Editing a nanobody against the UPF0225 protein SAMN05660443_0584

The surface this nanobody covers on SAMN05660443_0584, a UPF0225 protein from Gammaproteobacteria, is a long loop carrying acidic residues and serines, together with aromatic and aliphatic side chains from neighbouring strands and a helix. Every structure and binding change here is a computational prediction, not an observation.

Target: MVTQPNHFCPCSSNKDYGLCCQPLHEGEAARTPEQLMRSRYTAYVLQLSDYLLATWHPDTRPEQLDLSSSPDWQGLDIVSYSQQGTQGRVHFKAWYQGGKGPECIEEESRFIKQKGRWYYLNGLIR

Starting nanobody: QVQLVETGGGLVQPGGSLRLSCTASGFPFRLFYMNWVRQAPGKGLEWLSRIRSDGSSTKYADSVKGRFTISRDNAKNTLYLQMNSLQPDDTAVYFCARNARPFIVTSDDLASWGQGTQVTVSS

Computed backbone of the complex, before any changes:
């Protein structure tokens, strides 16, 4: 059973969750690598482990994901993105509360489209 | 850039103890599971231990269980390995290693390594 928040999507799109990431969390295929990235960020915020694993490419999917130690996520900045056919890249900053103020994970992520669906492949974390 | 720097190796007698340190920079250390691995002369890599991002859970290979203790200090971005009851078979280069991504538990996909520190156990 999916709980539906009544407020803006955590992914910082300024859209309601129900009109942004929720349809993807409920089974709709992402149309772009950026849309997939936004939905995966929101899944980290909402601790949707099954969604994260399902959208991870099987070749790179981890066996176990431990979200219980997640930081207080504060937002997502998409720095840039590109797509060439079935390959995509998204450069983003995911902000969280650190010990001395806001900190971020900065990543250059790669995505691949297979059988009509985009998957997270891997990324370089800074 | 991601950097992991191991220190604390050296020559020790059988039965002795050493404490290894690994200082991390260039990534959000507190979000990653961290590991110790070693490579003995002429051998492949051996995974030894991992520790949860907040330090609350640890796992050890059978070869070191009860003798080695992994710990971390997230305020100092430092990983530790306390090694007790050292024997000649523990002679190796010891590396700290980061899991590929935050929140990943298993050690199958270690992405970043230090340059290692030599531990030699001999009389």
């Amino acid at each position: 059973m999916v709980t539906q928040p009544n407020h803006f999507c955590p992914c910082s799109s300024n859209k309601d969750y129900g009109l942004c990431c929720q349809p993807l969390h409920e089974g709709e295929a992402a149309r772009t690598p950026e849309q997939l990235m936004r939905s995966r960020y929101t899944a980290y915020v909402l601790q949707l482990s099954d969604y994260l694993l399902a959208t991870w490419h099987p070749d790179t999917r981890p066996e176990q994901l431990d979200l219980s130690s997640s930081p207080d996520w504060q937002g997502l900045d998409i720095v840039s993105y590109s797509q060439q056919g079935t390959q995509g890249r998204v450069h983003f900053k995911a902000w969280y509360q650190g010990g001395k103020g806001p900190e971020c994970i900065e990543e250059e992520s790669r995505f691949i489209k297979q059988k009509g669906r985009w998957y997270y492949l891997n990324g370089l974390i800074r | 850039q991601v950097q992991l720097v191991e220190t604390g190796g050296g020559l020790v007698q059988p039965g002795g103890s050493l404490r290894l340190s690994c200082t991390a920079s260039g990534f959000p250390f507190r979000l990653f599971y961290m590991n110790w691995v070693r490579q003995a002369p002429g051998k492949g890599l051996e995974w030894l231990s991992r520790i949860r991002s907040d330090g609350s859970s640890t796992k050890y290979a059978d070869s070191v269980k009860g003798r080695f203790t992994i710990s971390r200090d997230n305020a100092k971005n430092t990983l530790y390995l306390q090694m007790n009851s050292l024997q000649p078979d523990d002679t190796a280069v010891y590396f700290c290693a980061r899991n590929a991504r935050p929140f990943i538990v298993t050690s199958d996909d270690l992405a970043s390594w230090g340059q290692g520190t030599q531990v030699t156990v001999s009389s």

Numbering is sequential along each chain and follows no antibody scheme. Each mutant is made from the current lead, initially the starting nanobody.

Arg52→Tyr: predicted binding deteriorates sharply versus the current lead. This CDR2 arginine forms a salt bridge with target Asp66 and a hydrogen bond to target Ser68. The mutant has no reliable pose, plausibly because a neutral ring cannot replace the charge pairing.

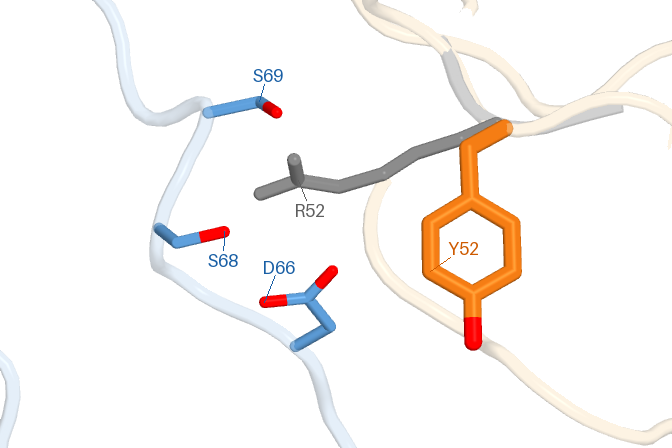
Arg52→Tyr beside target Asp66, Ser68 and Ser69, with the old side chain gray, the new one orange and target residues blue. These views use one predicted model apiece and draw its polar contacts as dashes; only those that persist from model to model count as bonds in the text.

The Phe27→Gly + Phe32→Tyr + Thr106→Ile mutant should bind far less tightly than the current lead. In CDR1, Phe27 has no persistent contact and Phe32 rests on target Ile125, while CDR3's Thr106 grazes target Glu63. The mutant cannot be placed confidently, and no single edit can be blamed.

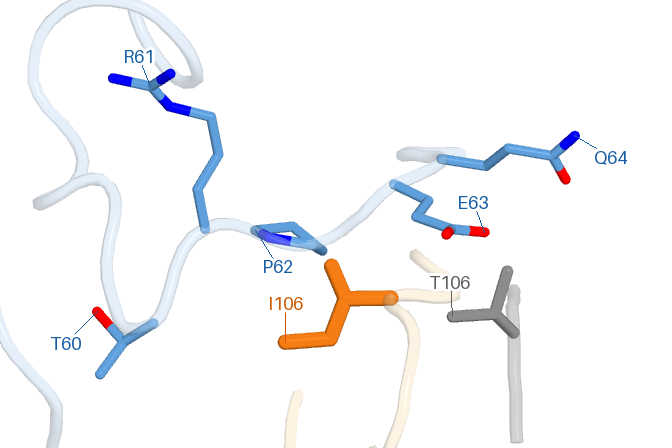
Thr106→Ile, overlaid on the earlier pose, near target Pro62, Glu63 and Gln64.

Mutant Arg30→Tyr is modelled as a badly compromised binder. The CDR1 arginine only brushes target Tyr96, Gly98 and Glu103, whereas tyrosine packs against Tyr96. These contacts do not explain the loss.

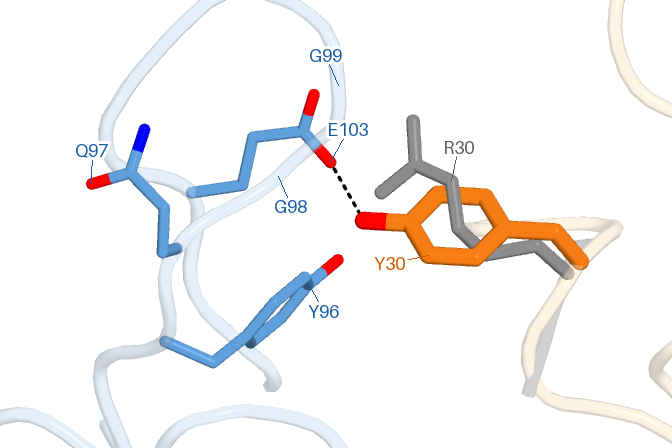
Arg30→Tyr beside target Tyr96, Gly98 and Glu103.

As a result of Gly26→Thr + Phe103→Tyr + Val105→Lys, predicted affinity decreases steeply. CDR1's Gly26 hardly reaches target Arg126, but CDR3's Phe103 nestles among target Tyr44, Leu67, Ser70, Pro71 and Trp73. Binder Phe103 and Val105 also pair, backbone to backbone, with target Asp66 and Gln64 respectively. No convincing pose remains; an added hydroxyl or long charged side chain may disturb this close fit.

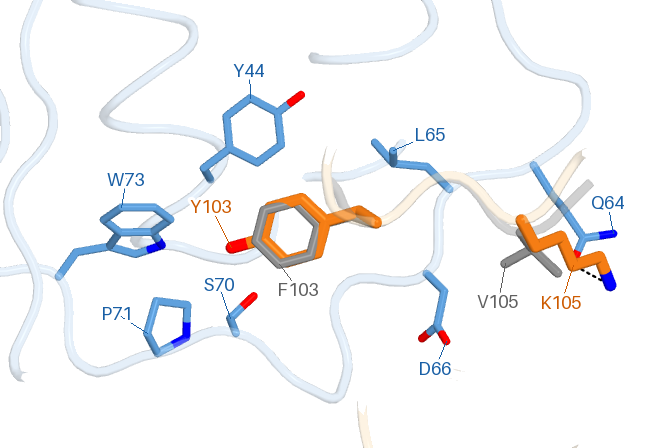
Phe103→Tyr + Val105→Lys among target Tyr44, Gln64, Asp66 and Trp73.

Arg101→Tyr + Pro102→Glu + Phe103→Tyr: computed binding deteriorates greatly versus the current lead. Besides altering the enclosed phenylalanine, this replaces an arginine lying against target Trp56 and Tyr120 and puts a charge where proline meets target Ile125. The resulting pose is uncertain, and any of these CDR3 edits could be responsible.

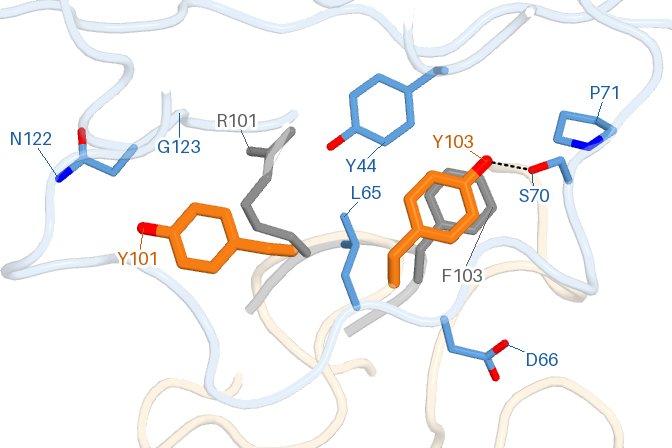
Arg101→Tyr + Phe103→Tyr near target Tyr44, Pro71 and Asn122.

The Arg30→Lys mutant should bind about as well as the current lead, and is not kept. Lysine turns arginine's glancing contact with target Tyr96 into packing, just as tyrosine does. That suggests the positive charge, near target Glu103, matters more than the packing.

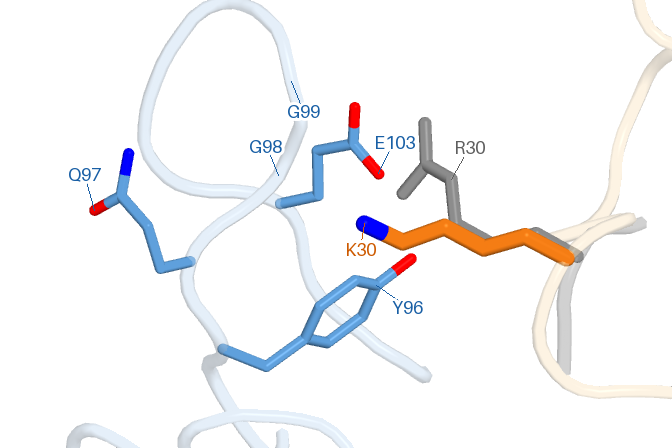
Arg30→Lys beside target Tyr96 and Glu103.

Mutant Phe27→Glu + Arg52→Lys is predicted to be a much poorer binder. Lysine keeps the charge that pairs with target Asp66, while glutamate replaces a CDR1 ring that lacks a steady target contact but might support its own loop. With no dependable pose, the two effects cannot be separated.

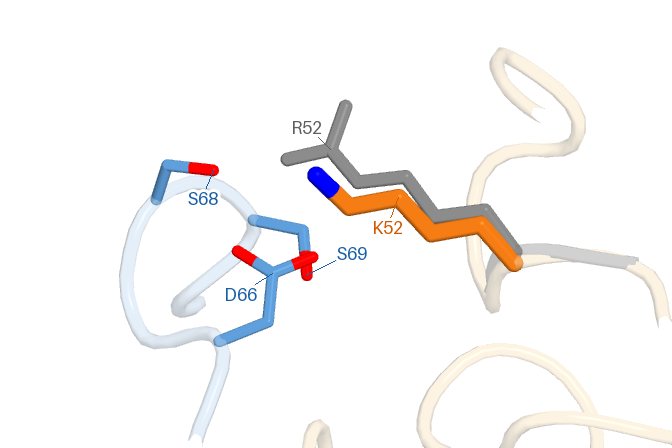
Arg52→Lys, overlaid on the earlier pose, beside target Asp66, Ser68 and Ser69.

After Arg101→Glu, predicted affinity holds, and the current lead stays. A salt bridge with target Glu107 becomes a close approach of like charges. Yet glutamate preserves the packing against target Trp56 and Tyr120 and the hydrogen bond to Tyr120, and binder Ile104 now reaches Trp56 too. The salt bridge therefore looks dispensable.

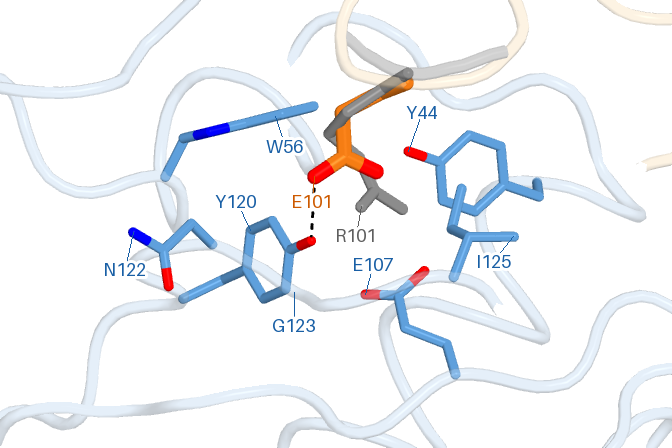
Arg101→Glu among target Trp56, Glu107 and Tyr120.

Pro102→Thr: modelled binding falls far below that of the current lead. Proline lies against target Ile125, and the mutant finds no well-defined pose. Since proline restricts the backbone, it may hold CDR3 in the shape that presents neighbouring Phe103 to the target.

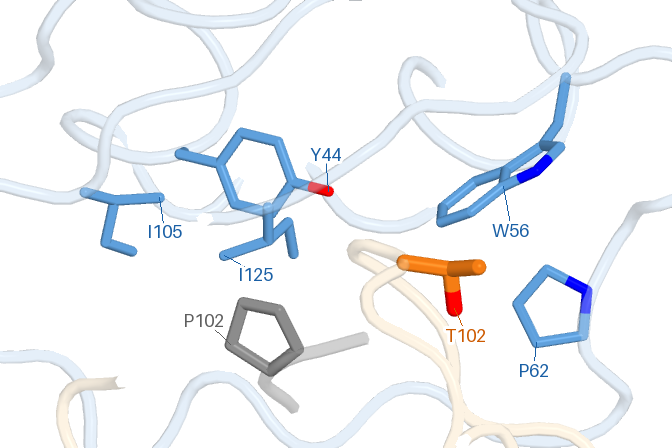
Pro102→Thr, overlaid on the earlier pose, near target Ile105 and Ile125.

The Pro102→Ser + Phe103→Met mutant should bind much less tightly than the current lead. The proline against target Ile125 and the ring beside target Tyr44 and Trp73 both give way to flexible residues, and the placement becomes unreliable. Losing proline might suffice, so methionine's own effect is unknown.

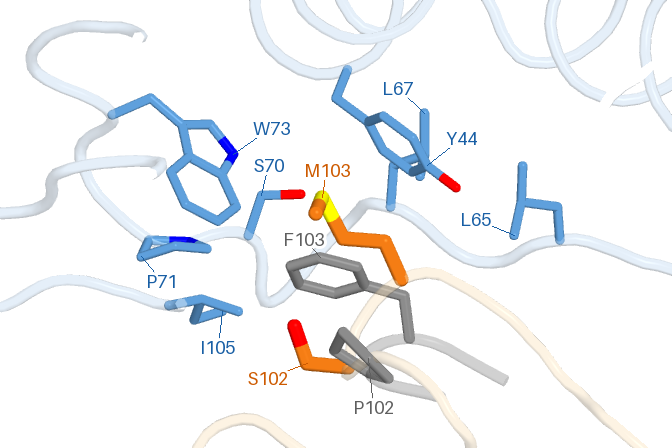
Pro102→Ser + Phe103→Met among target Tyr44, Leu67, Trp73 and Ile105.

Mutant Arg101→Asn is modelled as an improved binder and becomes the current lead. Asparagine gives up the salt bridge to target Glu107 and the packing against target Tyr120, but still hydrogen-bonds to Tyr120 and lies against target Trp56 and Ile125. Elsewhere, binder Phe27 meets target Arg126, binder Ile104 meets Trp56, and binder Arg98 hydrogen-bonds to the backbone of Ile125, which loses its contact with binder Pro102. A compact, neutral amide may keep the useful hydrogen bond without arginine's bulk or glutamate's repulsion.

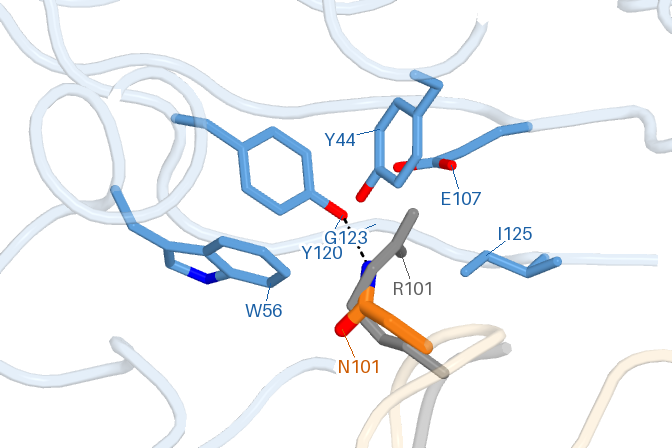
Arg101→Asn among target Trp56, Glu107, Tyr120 and Ile125.

As a result of Ser53→Asn + Ile104→Val, predicted affinity increases, and both edits are carried forward. In CDR2, asparagine maintains serine's hydrogen bond to target Ser69. In CDR3, the smaller valine stays on target Pro62 but lets go of target Trp56. Binder Arg30 also gains a salt bridge with target Glu103, so the benefit may come from a subtle reseating, which cannot be credited to either edit alone.

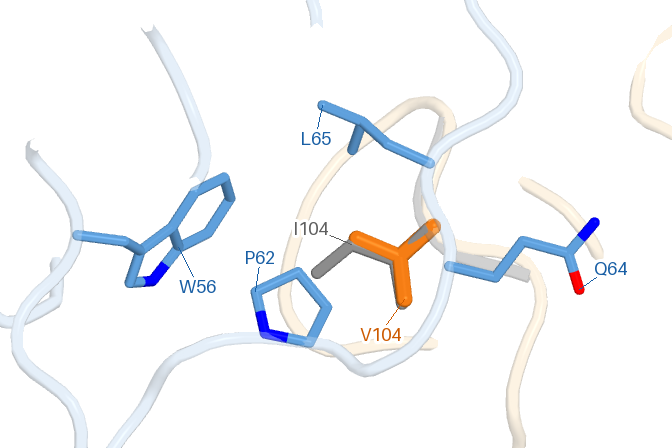
Ile104→Val beside target Trp56 and Pro62.

Arg30→Lys, in this new background: predicted binding holds steady versus the current lead. Lysine retains the salt bridge with target Glu103 and adds packing against target Tyr96. Again either positive residue seems to serve, and arginine stays.

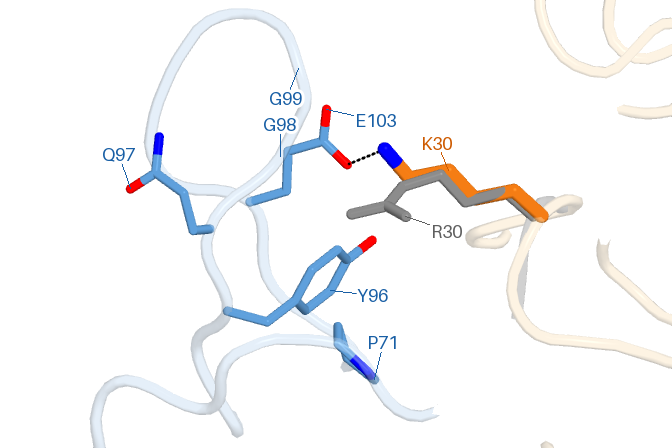
Arg30→Lys near target Pro71, Tyr96 and Glu103.

The Val104→Arg + Thr106→Asn mutant should bind far less tightly than the current lead. The original residues rest on target Pro62 and Glu63 respectively, and their replacements yield no trustworthy pose. A long, charged arginine may suit that nonpolar proline poorly, though asparagine could also contribute.

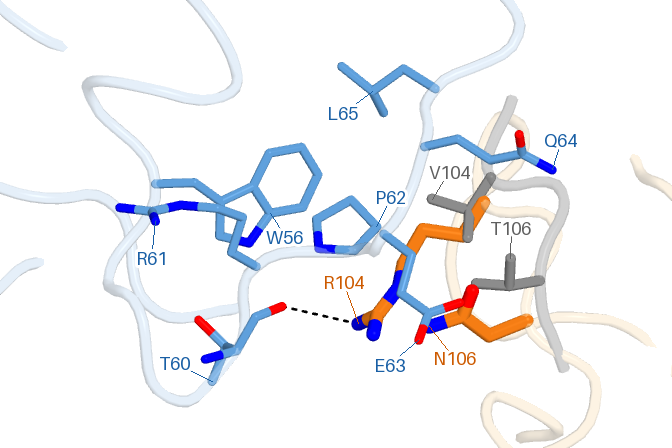
Val104→Arg + Thr106→Asn beside target Trp56, Pro62 and Glu63.

Mutant Arg52→Lys + Asn99→Pro + Ser107→Asp is computed to be a better binder and becomes the current lead. Lysine keeps both the salt bridge to target Asp66 and the hydrogen bond to target Ser68. Binder Asp54 now packs against and hydrogen-bonds to target Ser69, and binder Asn53 shifts its bond to that serine's backbone. Meanwhile, binder Arg30 and Arg98 lose their links to target Glu103 and Ile125.

Neither edited CDR3 position touches the target steadily, before or after, so any contribution is probably indirect, perhaps stiffening by proline. The gain cannot be assigned to one edit. Lysine's acceptability here does cast suspicion on Phe27→Glu in the earlier pairing, although the backgrounds differ.

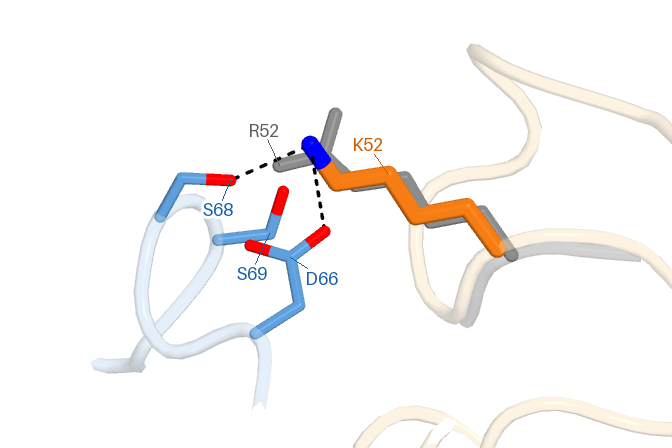
Arg52→Lys beside target Asp66, Ser68 and Ser69.

As a result of Gly26→Asp + Phe103→Pro + Val105→Trp, expected affinity decreases drastically. Glycine only skims target Ile125 and Arg126, but proline removes both the aromatic ring and the backbone NH available for pairing with the target loop, and tryptophan adds bulk against target Gln64. No credible pose emerges, and the edits' separate costs are unknown.

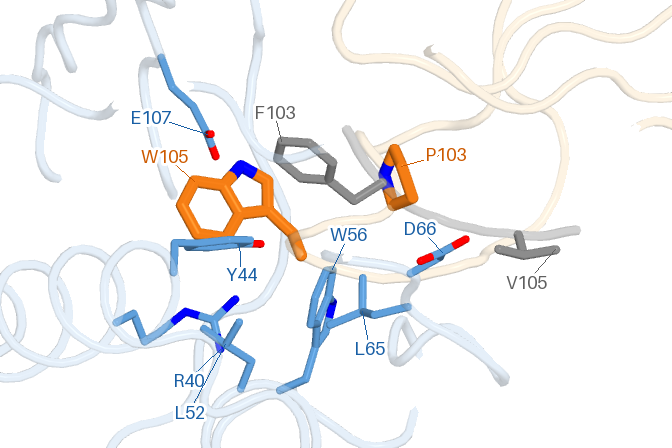
Phe103→Pro + Val105→Trp, overlaid on the earlier pose, near target Tyr44, Trp56, Leu65 and Asp66.

The best design overall carries Arg52→Lys + Ser53→Asn + Asn99→Pro + Arg101→Asn + Ile104→Val + Ser107→Asp. It is predicted to bind far better than the starting nanobody, with a confidently modelled interface.

Final nanobody: QVQLVETGGGLVQPGGSLRLSCTASGFPFRLFYMNWVRQAPGKGLEWLSRIKNDGSSTKYADSVKGRFTISRDNAKNTLYLQMNSLQPDDTAVYFCARPANPFVVTDDDLASWGQGTQVTVSS

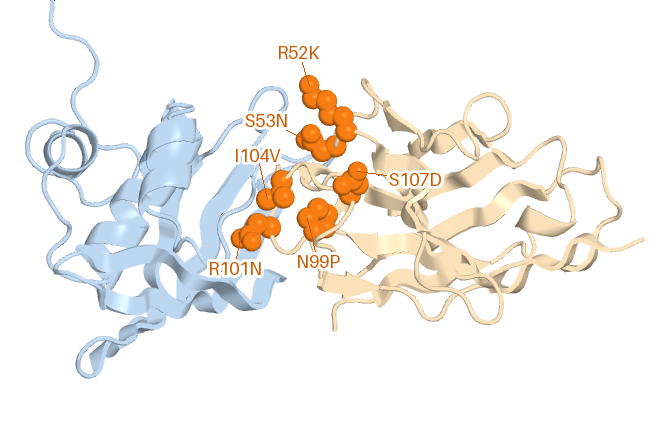
The final complex, with the target pale blue, the binder pale orange and side chains that differ from the start as orange spheres.

The predictions favor a CDR3 laid along the target loop: Pro102, then Phe103 against target Tyr44 and Trp73, a small aliphatic residue at 104 on target Pro62, and Val105 pairing with target Gln64. At binder position 101 they prefer a compact, neutral hydrogen-bond partner for target Tyr120. In CDR2 they favor a positive charge at 52 for target Asp66 and polar residues at 53 and 54 for target Ser69. In CDR1, arginine or lysine suits position 30, while the unedited Leu31 covers target Pro71, Tyr96 and Ile105.

They argue against tyrosine at binder positions 30 and 52, and threonine at 102. Replacing Phe103, or putting large or charged side chains at 104 and 105, also looks best avoided, though that evidence comes only from combined edits.